The surface that this nanobody covers on the exosporium leader peptide of Paenibacillus has two characters. Its loops are rich in leucine and other nonpolar residues, while the neighboring strands mix isoleucine with acidic, basic and small polar side chains.

The target sequence is MATILDYQTNDALIGGGSLPFPVTNPLLGGVELEVATINLTPAATTNLLRFEGTIGWQPDLLLATPLLPILQVRIRVGSPTGTVIYETDDSALIGTGVLTTITDNILTVSFQHSIQASVVPAGSQSYFLTVAVRGLGSISIRGPVHFGAFVIAP

The starting nanobody is QVQLQESGGGLVQPGGSLRLSCAASGLTSSFYFMSWYRQAPGKERELVATTFSIADVTQYADSVKGRFTISRDNAKNTVSLQMNSLKPEDTAVYYCNLDLLRRGRADRYWGQGTQVTVSS

Computed backbone of the complex, before any changes:
């Protein structure tokens, strides 16, 4: 029977609040942005670290321009610029035609990811949920923003 | 299976020119970005230029604007980076990058990199 040794969460944004500033690609001055942080302390290198998260986001529409932002979501360990241990990428493509490529819908990315504690530095570590934009255009983080993890003894 | 093959790197004197090329194979979608990134020793990869597959849209890093030109040949699924007025600061490994868009996701592919060295 697996045993939960620790559970840490950060609900950086609950529901329809906003981080109202847009996140843009690097060519427009955008940077990778930390949106949530948690700390975990495994008891043994054989422990599993199981991460979860949810990010509500919205592409910023530019009329008459077929811009397609890609949301990059990462987990970094140690610092906001530390080693990437997980990445998932989401797009606002909703159809095959260019005319309907982006809407103003709020989109949700959700993820789950497990690693052994042996693949990260020993002891207590900080884990950073970050976002960035690739492709063209910009996005807004609309929420929710939830980041969490379990420390599990298999 | 998407594969990217870069070519055209080398050693060049300051003020010189190089043309990088990237050929894509295995594309299964018409919605993609092709981009050039570069990575100097001890630094993270940085985006240099990007173009979109179905629109005539290009963007450049400020450090290369006016000197570098990205272009695309749809018949050959090839993107090129013309690099003029090269400076020592442009020395890096240059990577071709493709972001393939699908409904609700993007898949990212990298080439193996080509070295560009600008020095006397």
């Amino acid at each position: 029977m697996a045993t939960i040794l620790d559970y840490q969460t950060n609900d950086a944004l609950i529901g329809g609040g906003s981080l109202p500033f847009p996140v843009t690609n690097p060519l427009l001055g955008g940077v990778e942005l930390e949106v949530a942080t948690i700390n975990l302390t495994p008891a043994a290198t054989t422990n599993l670290l199981r991460f979860e998260g949810t990010i509500g986001w919205q592409p910023d529409l530019l009329l008459a321009t077929p811009l397609l932002p890609i949301l990059q979501v990462r987990i970094r360990v140690g610092s906001p610029t530390g080693t990437v241990i997980y990445e998932t990428d989401d797009s606002a493509l909703i159809g095959t035609g260019v005319l309907t490529t982006i809407t103003d819908n709020i989109l949700t990315v959700s993820f789950q990811h497990s690693i052994q504690a042996s693949v990260v530095p020993a002891g207590s570590q900080s884990y950073f949920l970050t976002v960035a934009v690739r492709g063209l255009g910009s996005i807004s983080i609309r929420g929710p923003v939830h980041f969490g993890a379990f420390v599990i003894a298999p | 299976q998407v594969q990217l093959q870069e070519s055209g790197g080398g050693l060049v004197q300051p003020g010189g020119s190089l043309r990088l090329s990237c050929a894509a194979s295995g594309l299964t979608s018409s919605f993609y970005f092709m981009s050039w990134y570069r990575q100097a020793p001890g630094k993270e990869r940085e985006l240099v230029a990007t173009t979109f597959s179905i629109a005539d849209v290009t963007q450049y890093a400020d450090s290369v604007k006016g000197r570098f030109t990205i272009s695309r040949d749809n018949a050959k699924n090839t993107v090129s980076l013309q690099m003029n007025s090269l400076k020592p600061e442009d020395t890096a490994v240059y990577y071709c990058n493709l972001d393939l868009l699908r409904r609700g996701r993007a898949d990212r592919y990298w080439g193996q990199g080509t070295q560009v060295t600008v020095s006397s």

Residues are numbered sequentially along each chain, without an antibody numbering scheme. Nothing here is measured in a laboratory: every structure and every effect is a computed prediction.

At the outset, the binder's Phe33 in CDR1 and Phe52 in CDR2 rest on a nonpolar patch formed by the target's Leu68, Ile70, Gly135 and Leu136. CDR3 forms backbone hydrogen bonds with the target's Asp89 and Ser91, and its Asp99 pairs with the target's Arg134. Each step swaps binder residues in the running best, which is initially this design.

The first step, F33V/R108A, sharply reduces predicted target engagement. The binder's Phe33 spans all four residues of the nonpolar patch, and its Arg108 lies against the target's Arg134, close to Arg74. Both swaps shorten a contacting side chain, and the model no longer places the binder reliably. Either could be responsible, and neither is kept.

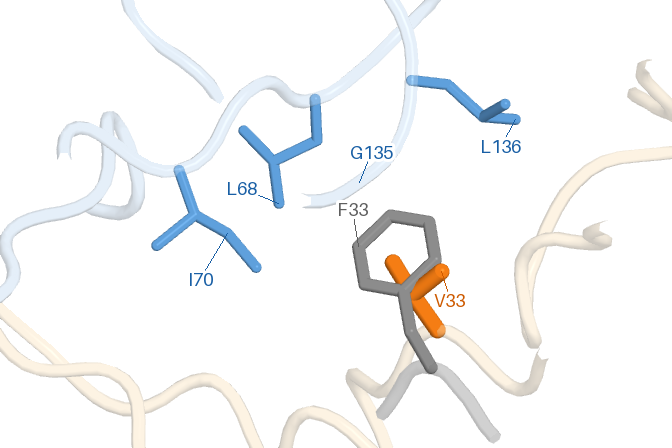
F33V beside the target's Leu68, Ile70, Gly135 and Leu136, with the old side chain gray, the new one orange and target residues blue. Only one of the repeated predictions is pictured each time, with dashes for its possible hydrogen bonds; a bond that most other predictions lack is treated as absent in the text.

With F31I/R103K, the predicted affinity rises. In CDR1, Ile31 preserves the phenylalanine's contact with the target's Leu93 and exchanges Thr96 for Thr100. In CDR3, Lys103 settles against the target's Ile94, whereas the arginine only grazes Leu93. Both aliphatic chains may suit this greasy loop, although their contributions cannot be separated. The pair becomes part of the running best.

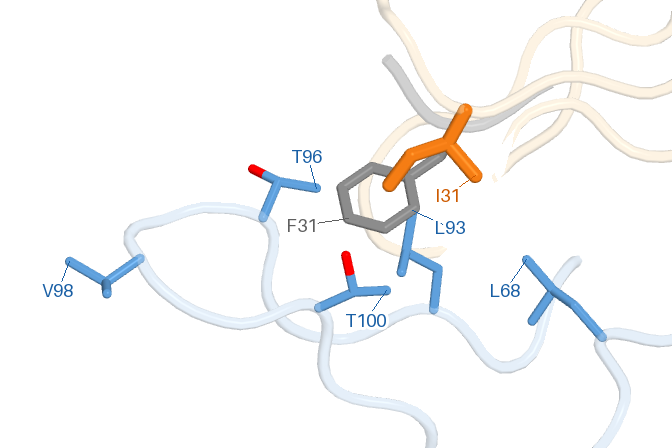
F31I among the target's Leu93, Thr96 and Thr100.

Versus the running best, the T50S/R108D variant is probably a much weaker binder. Thr50 in CDR2 only brushes the target's Leu27 and Leu136, and serine offers still less surface. An aspartate at binder position 108 might seem a natural partner for the target's Arg74 and Arg134, yet no dependable complex emerges to show such pairing.

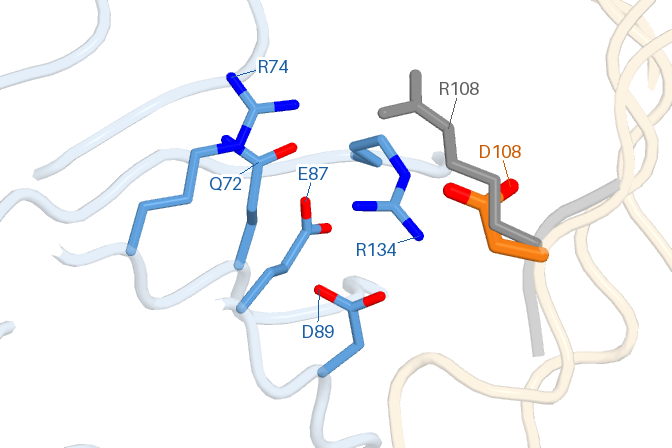
R108D near the target's Arg74, Glu87 and Arg134, with the variant laid onto the earlier pose.

The effect of V57T/G104R is a large drop in modelled engagement. Val57 in CDR2 contacts the target's Leu136, while threonine only skims Leu28. At the CDR3 tip, Gly104 shares a backbone hydrogen bond with the target's Leu93; arginine instead leans on Leu93 and bonds to the Gly95 backbone. The binder also loses contacts from Asp99, Arg102 and Lys103, which suggests that CDR3 sits differently in this combination.

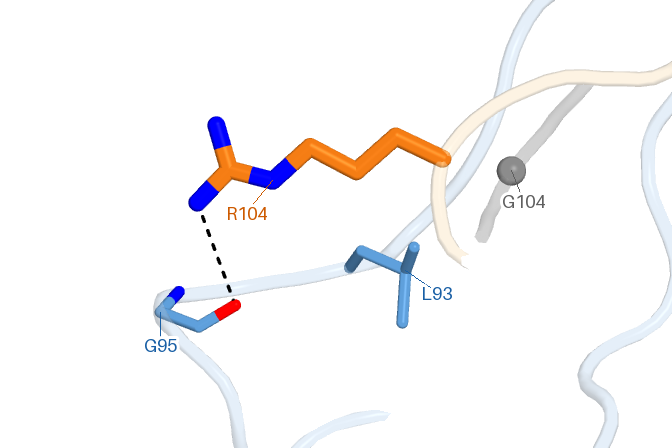
G104R with the target's Leu93 and Gly95, the old binder laid onto the new pose.

With A55Y/K103R/A106S, the expected affinity falls steeply. Each swap adds something locally. Tyr55 in CDR2 reaches the target's Thr65 and Pro66, Arg103 bonds to the backbone of the target's Ile94, and Ser106 in CDR3 bonds to the target's Asp89 and Arg134. However, the binder's Arg102 and Arg105 both lose their backbone bonds to the target's Ser91, and the new contacts may be poor compensation.

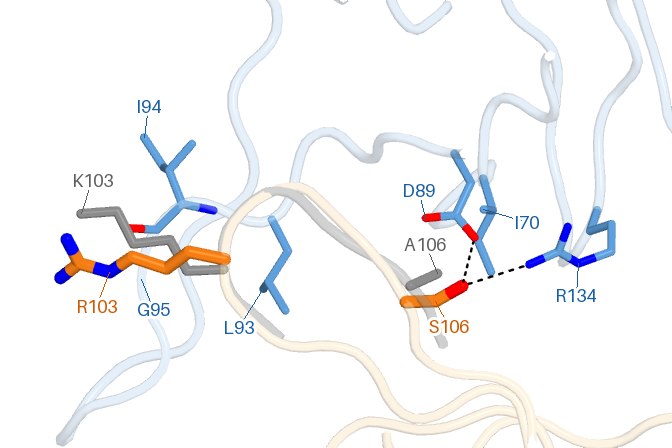
K103R and A106S with the target's Ile70, Asp89, Ile94 and Arg134.

The F33N/T50S/D99E variant is probably far weaker than the running best, and its position on the target is unresolved. Asparagine puts a polar amide where the binder's ring covers the nonpolar patch, and serine trims Thr50. Glutamate keeps the charge of the binder's Asp99 but lengthens the side chain that meets the target's Ile70 and Arg134. The blame cannot be divided.

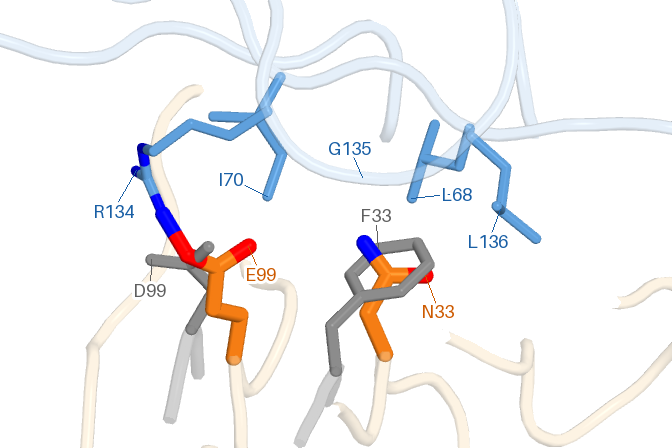
F33N and D99E with the target's Leu68, Ile70, Arg134 and Leu136.

Predicted engagement improves greatly with T50I/R102K/G104R. Ile50 fits against the target's Gly135 and Leu136, and Lys102 retains the backbone bond to the target's Ser91. This time the binder's Arg104 forms a salt bridge with the target's Asp90, lies along Leu107 and bonds to the Thr108 backbone, while its own backbone bonds to Ser91 and Leu93. The G104R swap thus takes a different arrangement than it does alongside V57T, so its value appears to depend on context. All three swaps are carried forward.

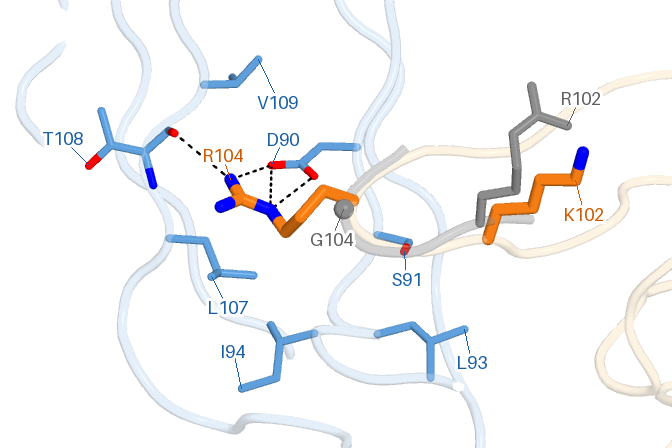
G104R and R102K with the target's Asp90, Ser91, Leu93, Leu107 and Thr108.

With I50T/V57I/R104G, the computed affinity falls. The binder's Gly104 still makes backbone bonds to the target's Ser91 and Leu93, but has no side chain to reach Asp90, Leu107 or Thr108. In CDR2, Thr50 loosens the contact with the nonpolar patch, and Ile57 keeps the target's Leu136 but loses Leu67. The decline plausibly reflects these losses together.

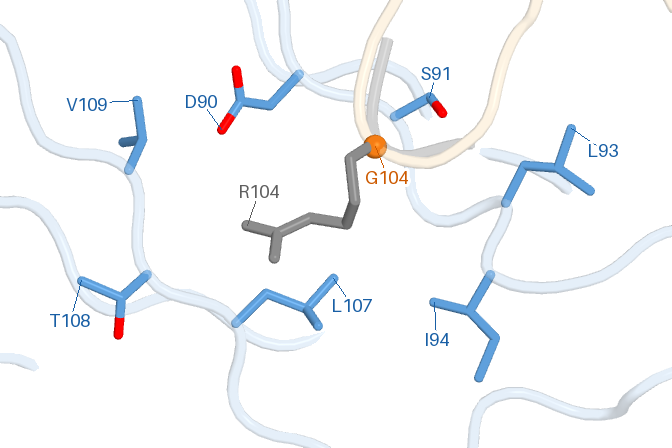
R104G opposite the target's Asp90, Ser91, Leu93, Leu107 and Thr108.

Versus the running best, the F33I variant is probably the weaker binder. Isoleucine in this CDR1 position loses the target's Leu68 and only brushes Ile70, Gly135 and Leu136. Because the swap stands alone and remains nonpolar, it suggests that the patch needs the breadth of the ring as well as its hydrophobicity.

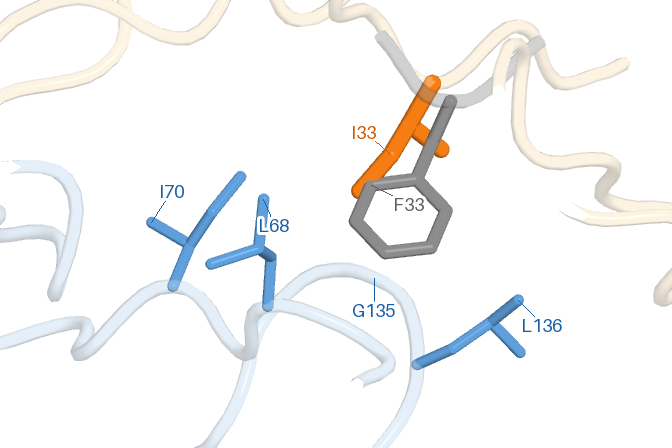
F33I over the target's Leu68, Ile70, Gly135 and Leu136.

I31V/Q59A leaves predicted engagement comparable to the running best. The binder's Val31 holds the target's Leu93 but loses Thr100, while Ala59 in CDR2 gives up the glutamine's contact with the target's Leu28 and only grazes Leu27 and Leu136. These contacts seem to matter little, unless the swaps offset one another. The pair is not adopted.

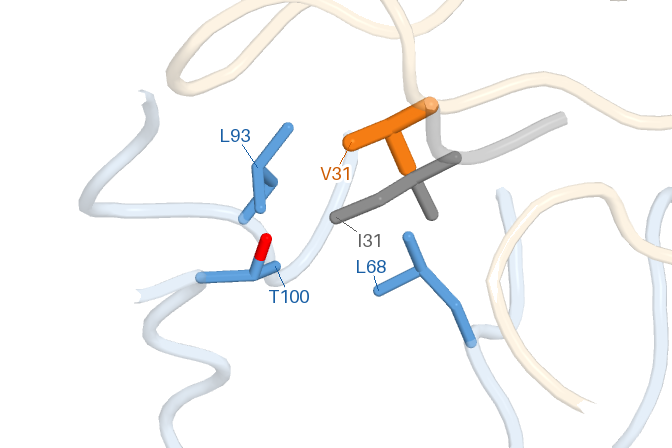
I31V near the target's Leu68, Leu93 and Thr100.

With F52V/R104T, the modelled affinity falls a long way, and no credible docking remains. Valine removes the CDR2 ring that covers the target's Leu67 and Leu68. Threonine at binder position 104 is short and uncharged, so it cannot reproduce the salt bridge to the target's Asp90. Two separate anchors change at once, and the cost of each is unknown.

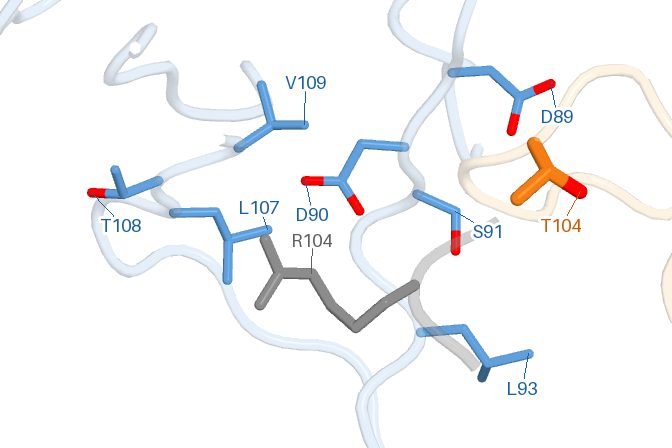
R104T near the target's Asp90, Leu107 and Thr108, with the variant laid onto the earlier pose.

Against the running best, I50T/K103R/R104G probably binds much more weakly. Thr50 again withdraws from the nonpolar patch, and Gly104 keeps only its backbone bond to the target's Leu93. The binder's Arg103 touches the target's Ile94 just as lysine does. The contacts do not clearly explain why this loss exceeds that of I50T/V57I/R104G, although the missing bond from position 104 to the target's Ser91 may contribute.

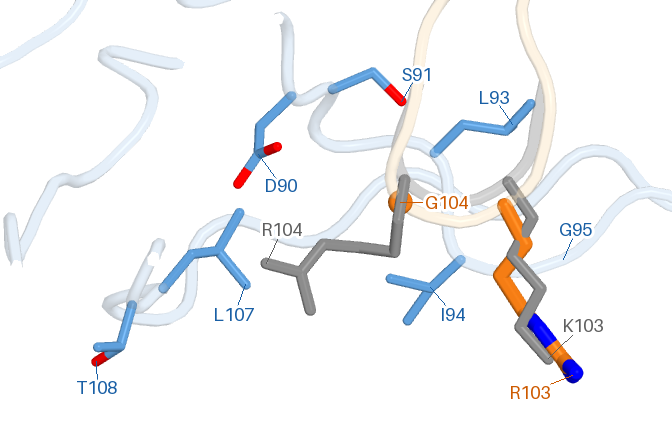
R104G and K103R with the target's Asp90, Leu93 and Ile94.

The effect of R104L/A106F on predicted engagement is a large reduction. Leucine removes the charge facing the target's Asp90. Phenylalanine adds a ring where the binder's small Ala106 touches the target's Ile70 and makes a backbone bond to Asp89. Crowding is plausible, but the model offers no trustworthy arrangement in which to check it.

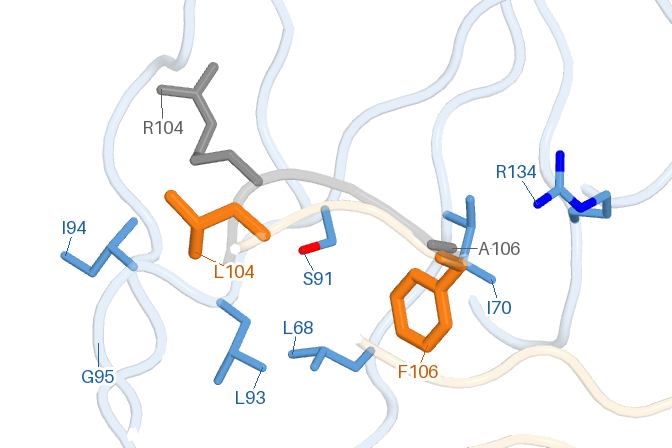
R104L and A106F near the target's Ile70, Ser91 and Leu93, with the variant laid onto the earlier pose.

With K102W/R104Y, the expected affinity declines. The binder's Trp102 keeps the backbone bond to the target's Ser91, an interaction that needs no particular side chain. Tyr104 makes backbone bonds to the target's Ser91 and Leu93 and rests on Ile94, but abandons Asp90, Leu107 and Thr108. That exchange is the likelier cause, though tryptophan may share in it.

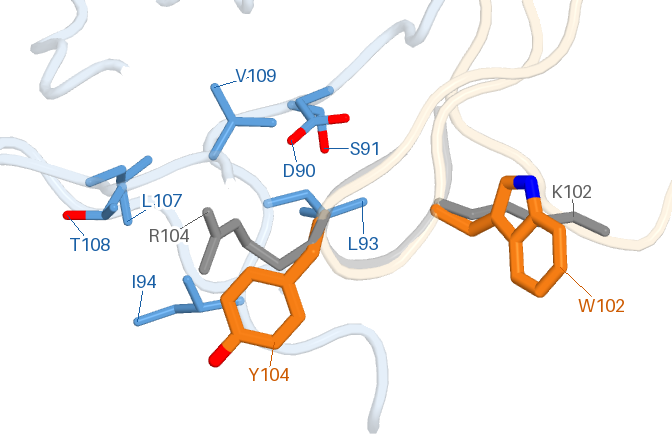
R104Y and K102W with the target's Asp90, Ser91, Leu93 and Ile94.

Versus the running best, the V57T variant is probably the stronger binder, and it takes over that role. Threonine, similar in shape to valine but more polar, keeps the target's Leu136 and releases Leu67. Nearby, the binder's Phe52 gains contact with the target's Leu136, and its Gln59 bonds to the target's Asn25, while several other nonpolar contacts lapse. A small resettling of CDR2 may explain the gain. Like G104R, this swap belongs to an earlier unfavorable pair yet fits in a changed background.

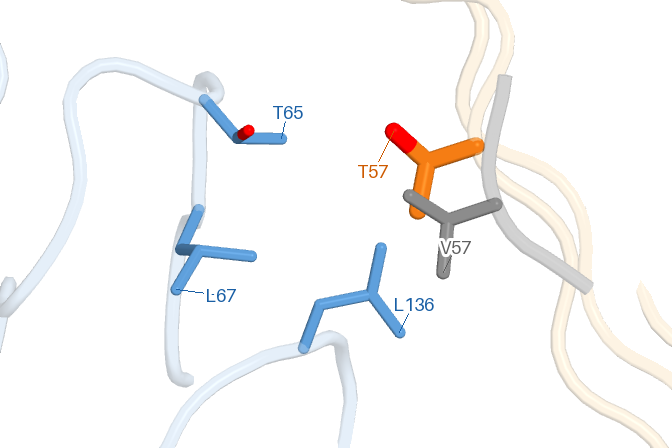
V57T beside the target's Thr65, Leu67 and Leu136.

A106R strongly reduces computed engagement, leaving the binder without a settled position. Alanine sits against the target's Ile70, with its backbone bonded to that of Asp89. Arginine could in principle pair with the target's nearby acids, but it brings bulk and a positive charge close to the target's Arg134. This single swap suggests a tight site, consistent with the fate of the variant containing A106F.

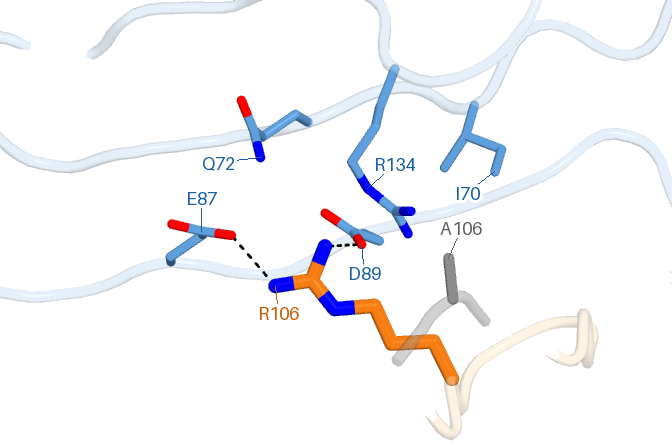
A106R among the target's Ile70, Glu87, Asp89 and Arg134.

With R108D alone, the predicted affinity collapses and the model cannot dock the binder convincingly. Reversing the charge should relieve repulsion from the target's Arg74 and Arg134, so simple electrostatics does not explain the result. The binder's long arginine may supply useful contact with the target's Arg134 or help to shape CDR3. Either reading also fits the earlier variants with alanine or aspartate here.

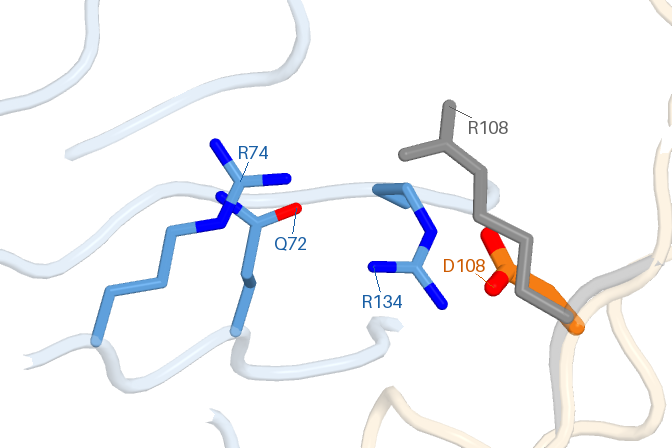
R108D facing the target's Gln72, Arg74 and Arg134, with the variant laid onto the earlier pose.

Versus the running best, the R104L variant is probably weaker. Leucine supports backbone bonds to the target's Ser91 and Leu93, but loses the Asp90 salt bridge, the Leu107 contact and the bond to Thr108. Made alone, this swap points to the value of the arginine side chain when it can reach these partners.

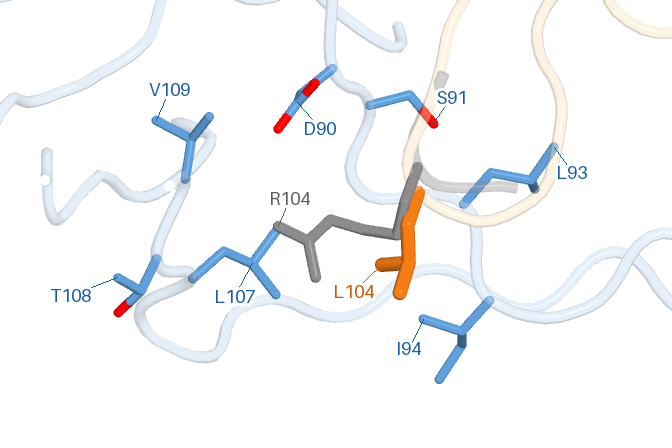
R104L with the target's Asp90, Ser91, Leu93, Leu107 and Thr108.

The best design overall carries F31I/T50I/V57T/R102K/R103K/G104R. It is predicted to bind far better than the starting nanobody, with a confidently modelled interface.

Its sequence is QVQLQESGGGLVQPGGSLRLSCAASGLTSSIYFMSWYRQAPGKERELVAITFSIADTTQYADSVKGRFTISRDNAKNTVSLQMNSLKPEDTAVYYCNLDLLKKRRADRYWGQGTQVTVSS

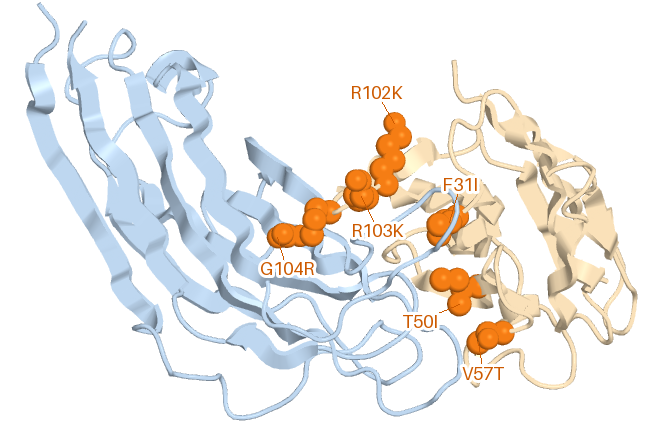
The final complex, with the target pale blue, the binder pale orange and side chains that differ from the start as orange spheres.

The predictions favor a binder that covers the target's nonpolar patch broadly and holds the strand around Asp89 to Ser91 through CDR3 backbone bonds. On the patch, they prefer phenylalanine to isoleucine at binder position 33, accompanied by Phe52 and Ile50, although those two are never varied alone. Threonine suits binder position 57 in this setting. In CDR3, they favor Arg104 reaching the target's Asp90, a small alanine at 106 and arginine at 108, with Asp99 retained opposite the target's Arg134. Lysines at binder positions 102 and 103 arrive in favorable combinations, while positions 31 and 59 appear more tolerant.

The models discourage shrinking the aromatic cover, placing bulk at binder position 106, and replacing a well-seated Arg104. They also warn against making position 108 acidic merely because the target is basic there, or accepting new side-chain contacts at the expense of backbone bonds to the target's Ser91.